The starting design is a 66-residue minibinder that lays its first strand alongside a strand of its target, an HTH asnC-type domain-containing protein, and rests its helix against a neighboring target helix. All structures and binding changes described here come from computation, not experiment.

Target sequence: MKETQILDDLDINLIAILRKDGRAPVAKLSQILGVSRGTVQNRLDRLLSSGAILGFTIRAHHEVEQNLIKAVMMIEVAGKSTSQVIQKLRGLPELTHLHTTNGAWDLVANIQTTTLTEFDRVLRMVRMTPGVINSETSILLSSI

Starting binder sequence: VREPNFDAFPNAIVIMESNRPGEPPVEVYARRRLVRVVRSSSEATALLAELMPIFEELIRRERARQ

Predicted complex (target, then binder):
Amino acid sequence: MKETQILDDLDINLIAILRKDGRAPVAKLSQILGVSRGTVQNRLDRLLSSGAILGFTIRAHHEVEQNLIKAVMMIEVAGKSTSQVIQKLRGLPELTHLHTTNGAWDLVANIQTTTLTEFDRVLRMVRMTPGVINSETSILLSSI
Amino acid sequence: VREPNFDAFPNAIVIMESNRPGEPPVEVYARRRLVRVVRSSSEATALLAELMPIFEELIRRERARQ
Repeated sequence: MKETQILDDLDINLIAILRKDGRAPVAKLSQILGVSRGTVQNRLDRLLSSGAILGFTIRAHHEVEQNLIKAVMMIEVAGKSTSQVIQKLRGLPELTHLHTTNGAWDLVANIQTTTLTEFDRVLRMVRMTPGVINSETSILLSSI
Repeated sequence: VREPNFDAFPNAIVIMESNRPGEPPVEVYARRRLVRVVRSSSEATALLAELMPIFEELIRRERARQ
């Protein structure tokens, strides 16, 4: 019995619609999917609680996102520590992207925070991560 | 690699942090120049708070002149 561990066709279709329109009303979803509003709501609740849907977000014009602090961080890691550092850093939501590189640096991260307090926390968390030797963080200023 | 990579981000404010003994623990650069050596990430962030509005204002004034 693996029904709770896999997505059925209704789940897949519900997710596909919501990827395109995250604000689609339950009534519209019910009509498109050919099921009751109660069924749609129960499935959506289950998908959210199980973590099959992680959440909803917006995409906003960059001018609306003024006052975000954006940075690029280059990280040097001790030779055997890369996978352990990656595991720790992936737990930091302010690191919007994390990439491996070759050359003088081992990792590249994109940082986005709304406050300098959050930015400070990110810098401290990275520096305190066992295996991190050095970092270089370049603050990205607005340009127009 | 002690000097920031200014070719990639030539006008950025740059925070260099080191866990190696004998190296400066934190260095803050702006406009390709060392501004200050500080002792912690929190001190660097405090300095960043001072520098960001200055550089944002300079960029704004440069645009207004054009």

Substitutions are always in the binder, and every residue named here with a number above 65 belongs to the target. Binder I13, I15, E17 and N19 pair through backbone hydrogen bonds with target I139, T137, S135 and I133. On the binder helix, T45 and L48 lie by target L116, while F55 and I59 cover target L141. Each new design is made from the best so far, the incumbent.

What happens with M16Q/T45V, given that strand residue M16 lies against target E136 and helix residue T45 against L116 and D120? The pair is predicted to improve binding and becomes the incumbent. Q16 adds a hydrogen bond to E136, and V45 also reaches F119. Both plausibly match their surroundings better, an amide beside a carboxylate and a methyl in place of a hydroxyl beside hydrophobic groups.

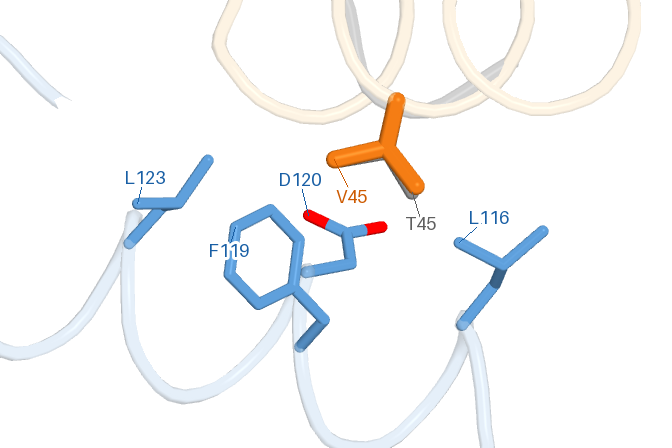
T45V is shown with target L116, F119, D120 and L123, with the old side chain gray, the new one orange and the target's residues blue. Throughout, dashed lines are the polar contacts of just the one model drawn; the discussion ignores those that don't recur across predictions.

How does V14I/E23D fare, where strand residue V14 touches target E136 and S138, and loop residue E23 grazes N134? The calculation favors it, and both substitutions are kept. I14 has the same partners, D23 makes no lasting contact, and binder I15 takes over from I13 in packing against target I139. These contacts do not clearly explain the gain.

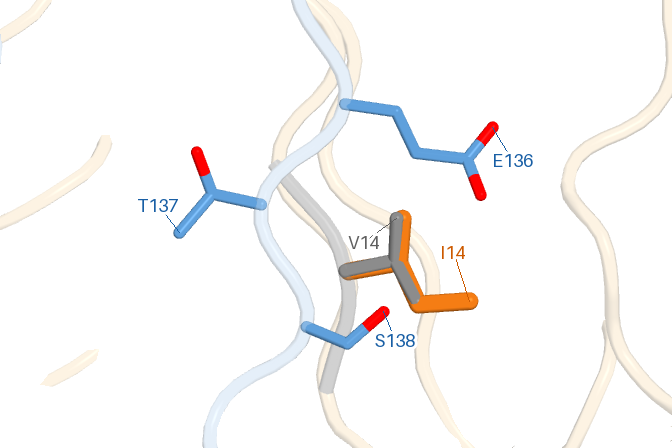
V14I is shown with target E136, T137 and S138.

What of F9K/S18A, which replaces a loop ring resting on target V72, S138 and L140, and a strand serine whose backbone bonds to R127? It is strongly disfavored, so the incumbent stays. The model cannot place this binder reliably, leaving no contacts to interpret.

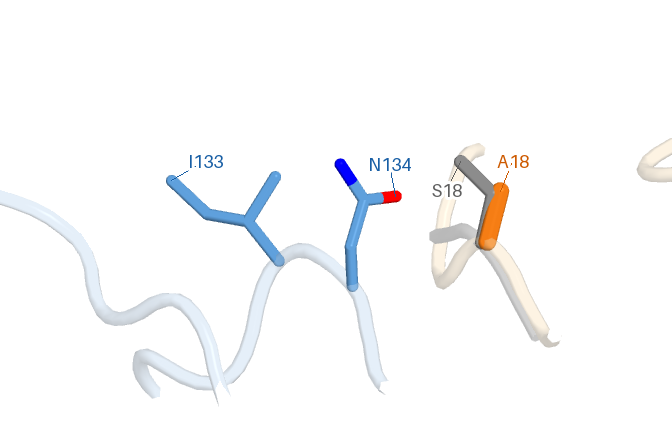
S18A is shown near target I133 and N134.

Strand residue I14 touches target E136 and S138, and the backbone of loop residue P25 bonds to R127, so what does I14L/P25I do? Predicted binding diminishes sharply, and the design is dropped. L14 keeps only E136, and I25 loses hold of the target. Proline's rigidity may help position the loop, though either substitution could be responsible.

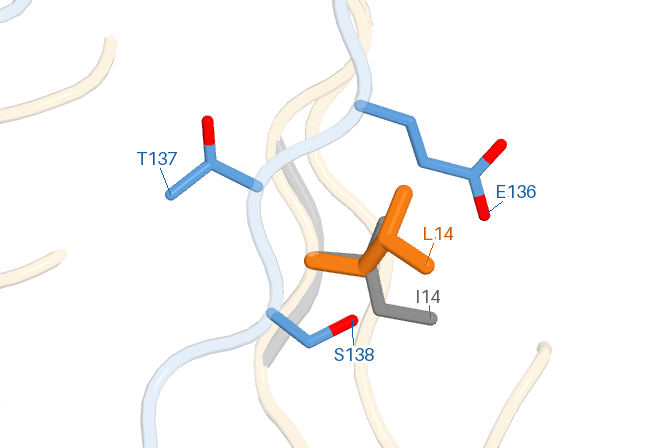
I14L is shown with target E136, T137 and S138.

Loop residue R20 forms a salt bridge with target E76 and touches I133, while helix residue L48 nestles among L116, F119 and I139. What follows from R20K/L48F? It is predicted to impair binding and is set aside. K20 keeps I133 but loses the salt bridge, perhaps because lysine has less reach, and F48 loses F119.

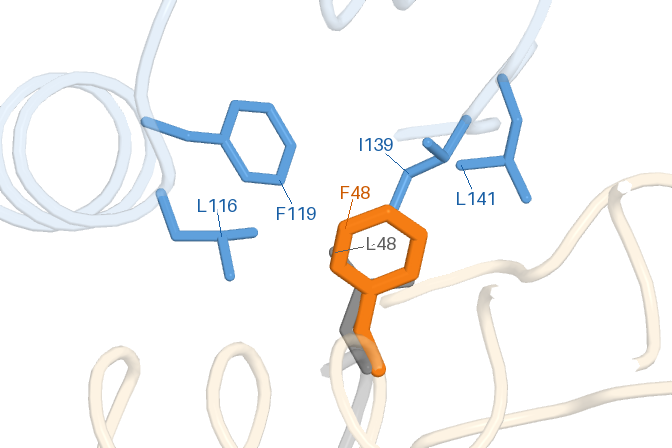
L48F is shown with target L116, F119, I139 and L141.

How does I14R/V45N compare, altering the strand contact with target E136 and S138 and the helix contact with L116, F119 and D120? The calculation heavily disfavors it, and the incumbent stands. R14 forms a salt bridge with E136 but leaves S138; N45 bonds to the L116 backbone but leaves F119. The new polar bonds may not repay the cost of burying an amide among hydrophobic groups.

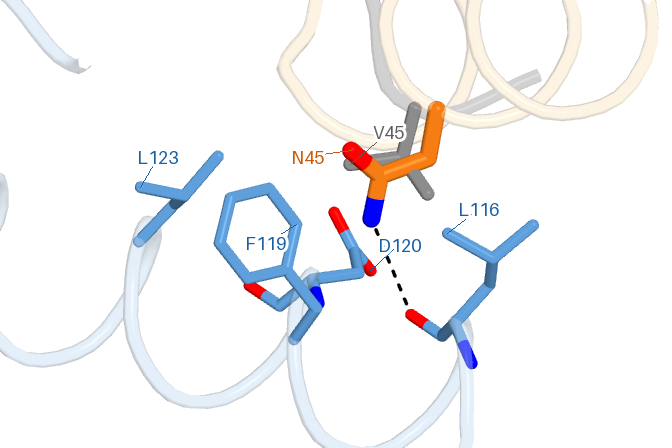
V45N is shown with target L116, F119, D120 and L123.

What does F9S/E17L bring, when F9 covers target V72, S138 and L140, and strand residue E17 has a salt bridge to R127? Predicted binding is about unchanged, and neither substitution is kept. S9 has no steady contact, while L17 keeps the backbone pairing and lies against L123 and R127. Its hydrophobic packing may offset the losses, or the ring and salt bridge may matter little.

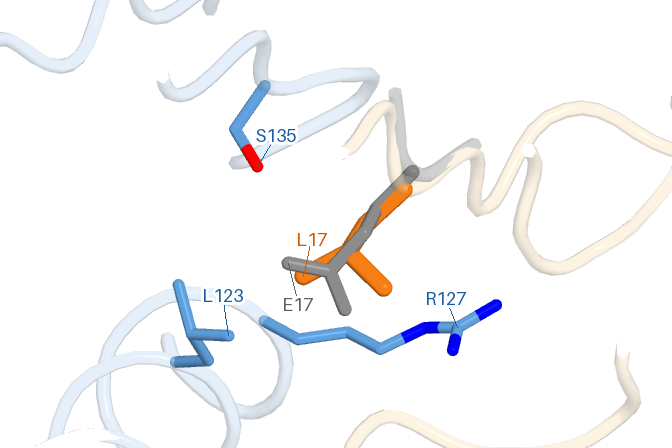
E17L is shown with target L123, R127 and S135.

Along the helix, M52 only brushes target I69 and L116, and F55 leans on L141. What comes of M52R/F55V? It is predicted to boost binding and becomes the incumbent. R52 hydrogen-bonds to the backbone of target L68, V55 still touches L141, and binder E56 replaces I59 against that leucine. The long arginine may supply a new anchor, although its effect is not isolated.

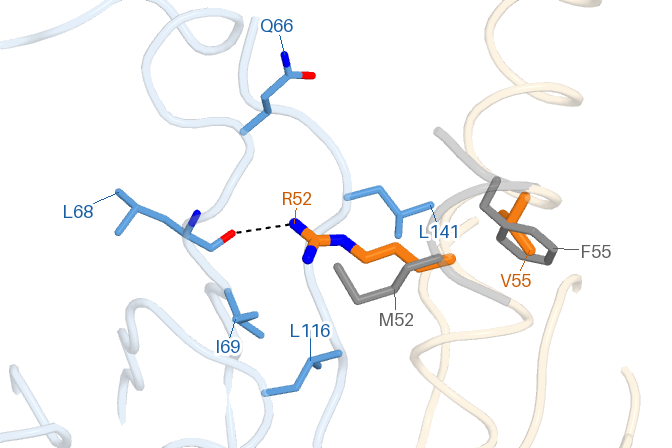
M52R/F55V is shown with target Q66, L68, I69, L116 and L141.

Loop residue N19 hydrogen-bonds to target R127 and to the backbones of R127 and V132, and L48 touches L116, F119 and I139. How is N19W/L48W received? It is predicted to impair binding greatly and is discarded. W19 spreads over R127, V132, I133 and N134 without those side-chain bonds, and binder S18 and P25 lose their bonds to R127. W48 exchanges F119 for I69. Added bulk seems a poor replacement for the polar network around R127.

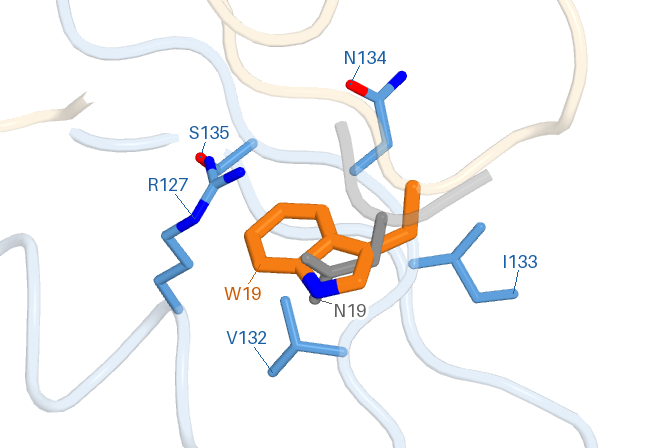
N19W is shown with target R127, V132, I133, N134 and S135.

What about F9H/S41W, with F9 on target V72, S138 and L140, and helix residue S41 against L123? Computed binding falls steeply, so the incumbent remains. H9 loses V72, and W41 extends to R127, which loses hydrogen bonds from its side to binder S18 and N19. The large indole may crowd that arginine, though the histidine could also contribute.

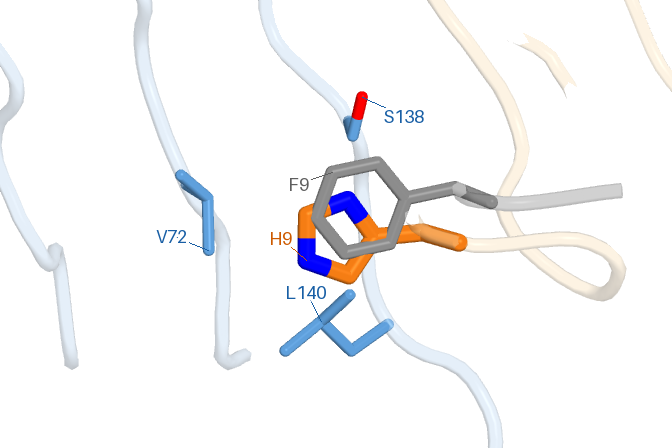
F9H is shown with target V72, S138 and L140.

Where does A12S/E17Q lead, when loop residue A12 touches target S138 and E17 pairs its charge with R127? The calculation finds little difference, and the incumbent is retained. S12 bonds to the backbone of I139, and Q17 to that of L123 while still touching R127. These bonds may balance the missing salt bridge.

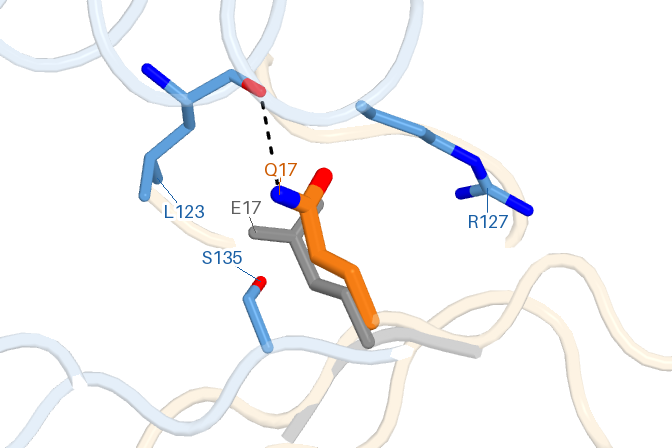
E17Q is shown with target L123, R127 and S135.

How about N5K/A12S, where loop residue N5 bonds through its backbone to target E136 and A12 meets S138? Predicted binding stays level, and the pair is not adopted. K5 keeps the backbone bond, which needs no particular side chain, and reaches W105. S12 again bonds to I139, but binder V55 slips off L141, possibly cancelling any gain.

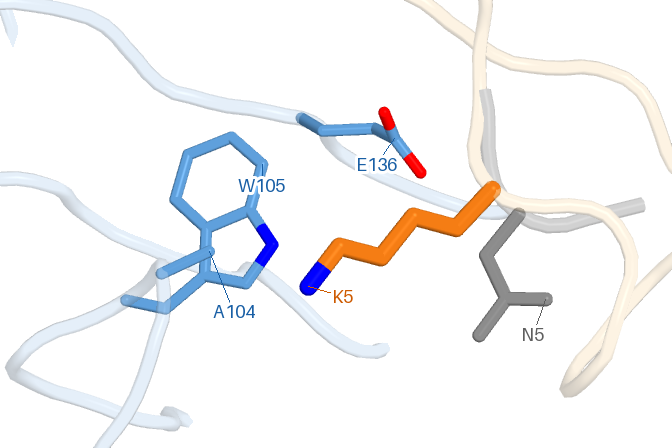
N5K is shown with target A104, W105 and E136.

What results from I14V/L48F, with I14 on target E136 and S138, and L48 on L116, F119 and I139? It roughly ties with the incumbent in the calculation and does not replace it. V14 keeps its partners, while F48 trades F119 for I69. Phenylalanine is thus tolerated here, hinting that R20K contributed to the earlier decline, though the surrounding sequence differs.

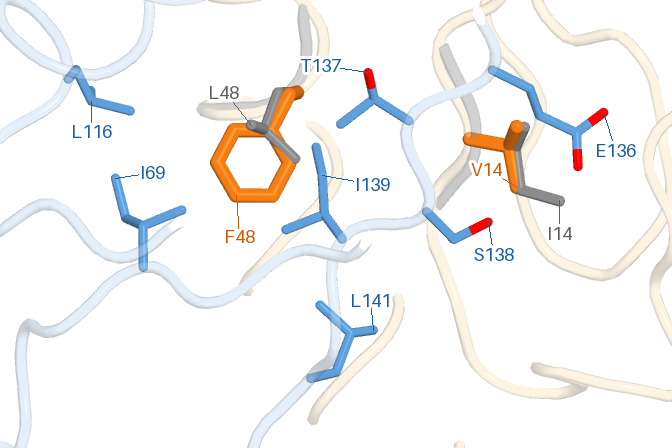
L48F and I14V are shown with target I69, L116, E136, T137, S138, I139 and L141.

What is the effect of I14S/I59V, which shrinks the side chain on target E136 and S138 and a helix residue now skimming L141? Modelled binding hardly moves, and the incumbent stays. S14 makes only glancing contact, while V59 settles against L141. Packing at position 14 appears not to be essential.

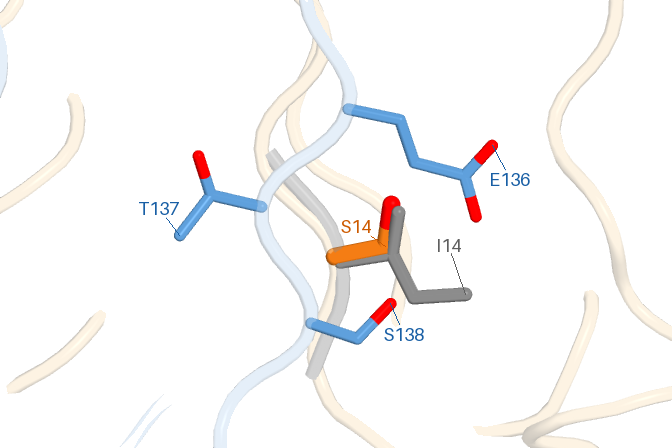
I14S is shown with target E136, T137 and S138.

With I14 against target E136 and S138, and Q16 hydrogen-bonded to E136, how does the strand respond to I14Q/Q16V? The design is neither favored nor disfavored, and is not carried forward. Q14 bonds to S138, while V16 scarcely reaches S135 and E136. One polar contact may be standing in for another.

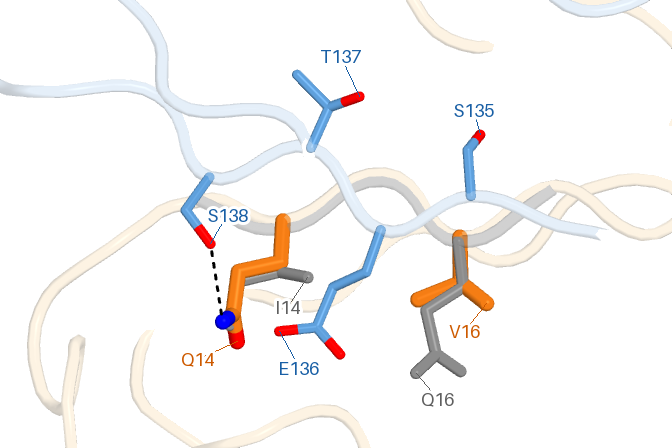
I14Q/Q16V is shown with target S135, E136, T137 and S138.

Neither E27 in the second strand nor R65 at the helix end has a stable target contact, so what does E27M/R65A do? It is favored by the calculation and becomes the incumbent. M27 and A65 also stay clear of the target. Elsewhere, binder S41 gains a hydrogen bond to D120, and E17 stops packing against R127 but keeps its salt bridge. The contacts offer no direct explanation; an effect on the binder's own fold is possible.

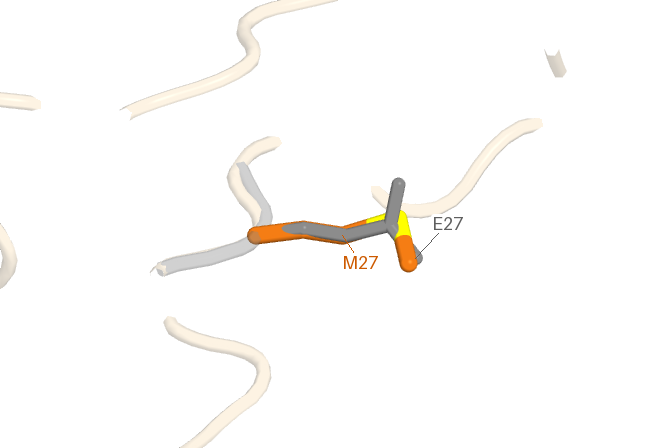
E27M is shown with no target residue near enough to draw.

What happens when I14V/E17D shortens both the side chain on target E136 and S138 and the one paired with R127? Binding is predicted to diminish, and the pair is rejected. V14 keeps its partners and D17 its salt bridge, but binder R2 loses a salt bridge to E76 and N5 its bond to E136. The cost may come indirectly, through the binder's N-terminal loop.

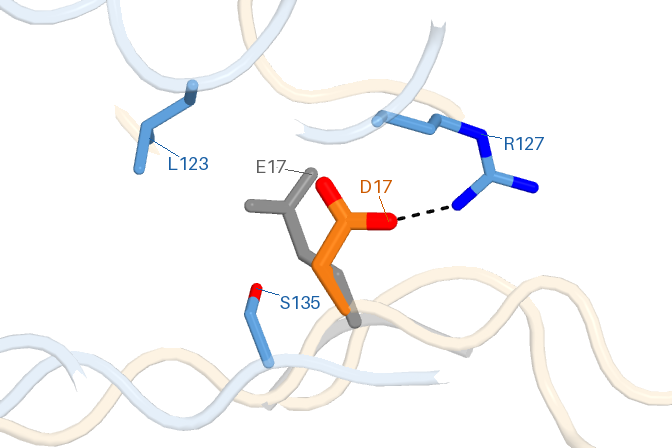
E17D is shown with target L123, R127 and S135.

How does N19A/P25Y turn out, given N19's bonds to target R127 and V132 and P25's backbone bond to R127? The calculation disfavors it, leaving the incumbent in place. A19 holds only I133, Y25 has no settled contact, and binder R20 loses its salt bridge to E76. Losing the bonds around R127 is again a likely cause.

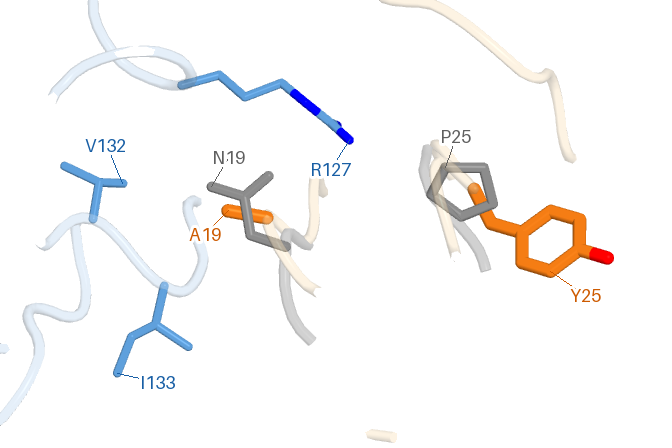
N19A/P25Y is shown with target R127, V132 and I133.

What does E17D/E56L do, where E17 pairs with target R127 and helix residue E56 rests on L141? Predicted binding is much the same, so the incumbent holds. D17 keeps the salt bridge and lies against R127, and L56 still meets L141. Aspartate at position 17 therefore seems tolerable in some combinations.

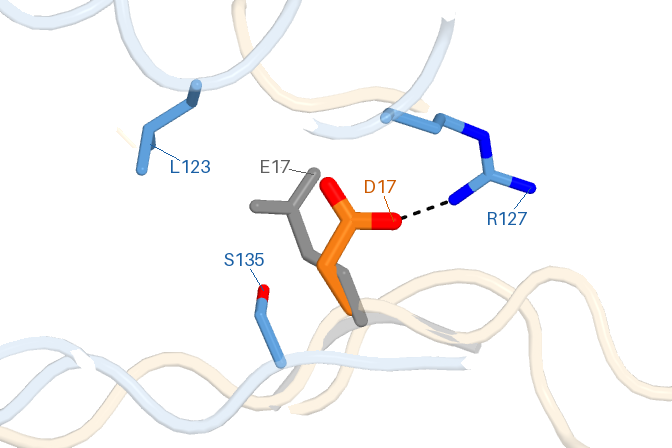
E17D is shown beside target L123, R127 and S135.

The best design overall carries V14I/M16Q/E23D/E27M/T45V/M52R/F55V/R65A. It is predicted to bind far better than the start, and its interface is modelled with confidence.

Final binder sequence: VREPNFDAFPNAIIIQESNRPGDPPVMVYARRRLVRVVRSSSEAVALLAELRPIVEELIRRERAAQ

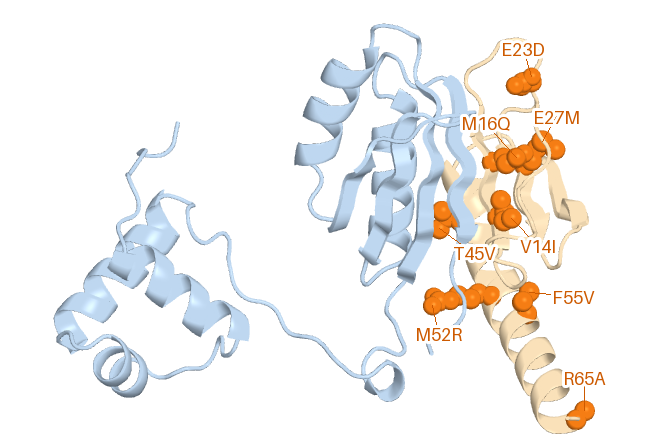
The whole final complex is shown with the target pale blue, the binder pale orange and the side chains that differ from the start as orange spheres.

The predictions favor a binder that pairs its backbone with target I133 through I139 and surrounds target R127 with hydrogen bonds. That means keeping the small amide of N19 and the rigid P25 in the loop, with R20 reaching target E76. Along the strand, glutamine at 16 suits target E136 but is replaceable, and positions 14 and 17 accept both polar and hydrophobic side chains in some combinations.

On the helix, the predictions favor a small residue at 41, aliphatic side chains at 45 and 48 against target L116 and F119, arginine at 52 to reach the L68 backbone, and modest packing on L141 from positions 55 and 56. They disfavor designs with tryptophan at 19, 41 or 48, asparagine at 45, or replacements of P25, and phenylalanine remains the safest choice at 9. Because the substitutions came in pairs, each single-position preference is an inference.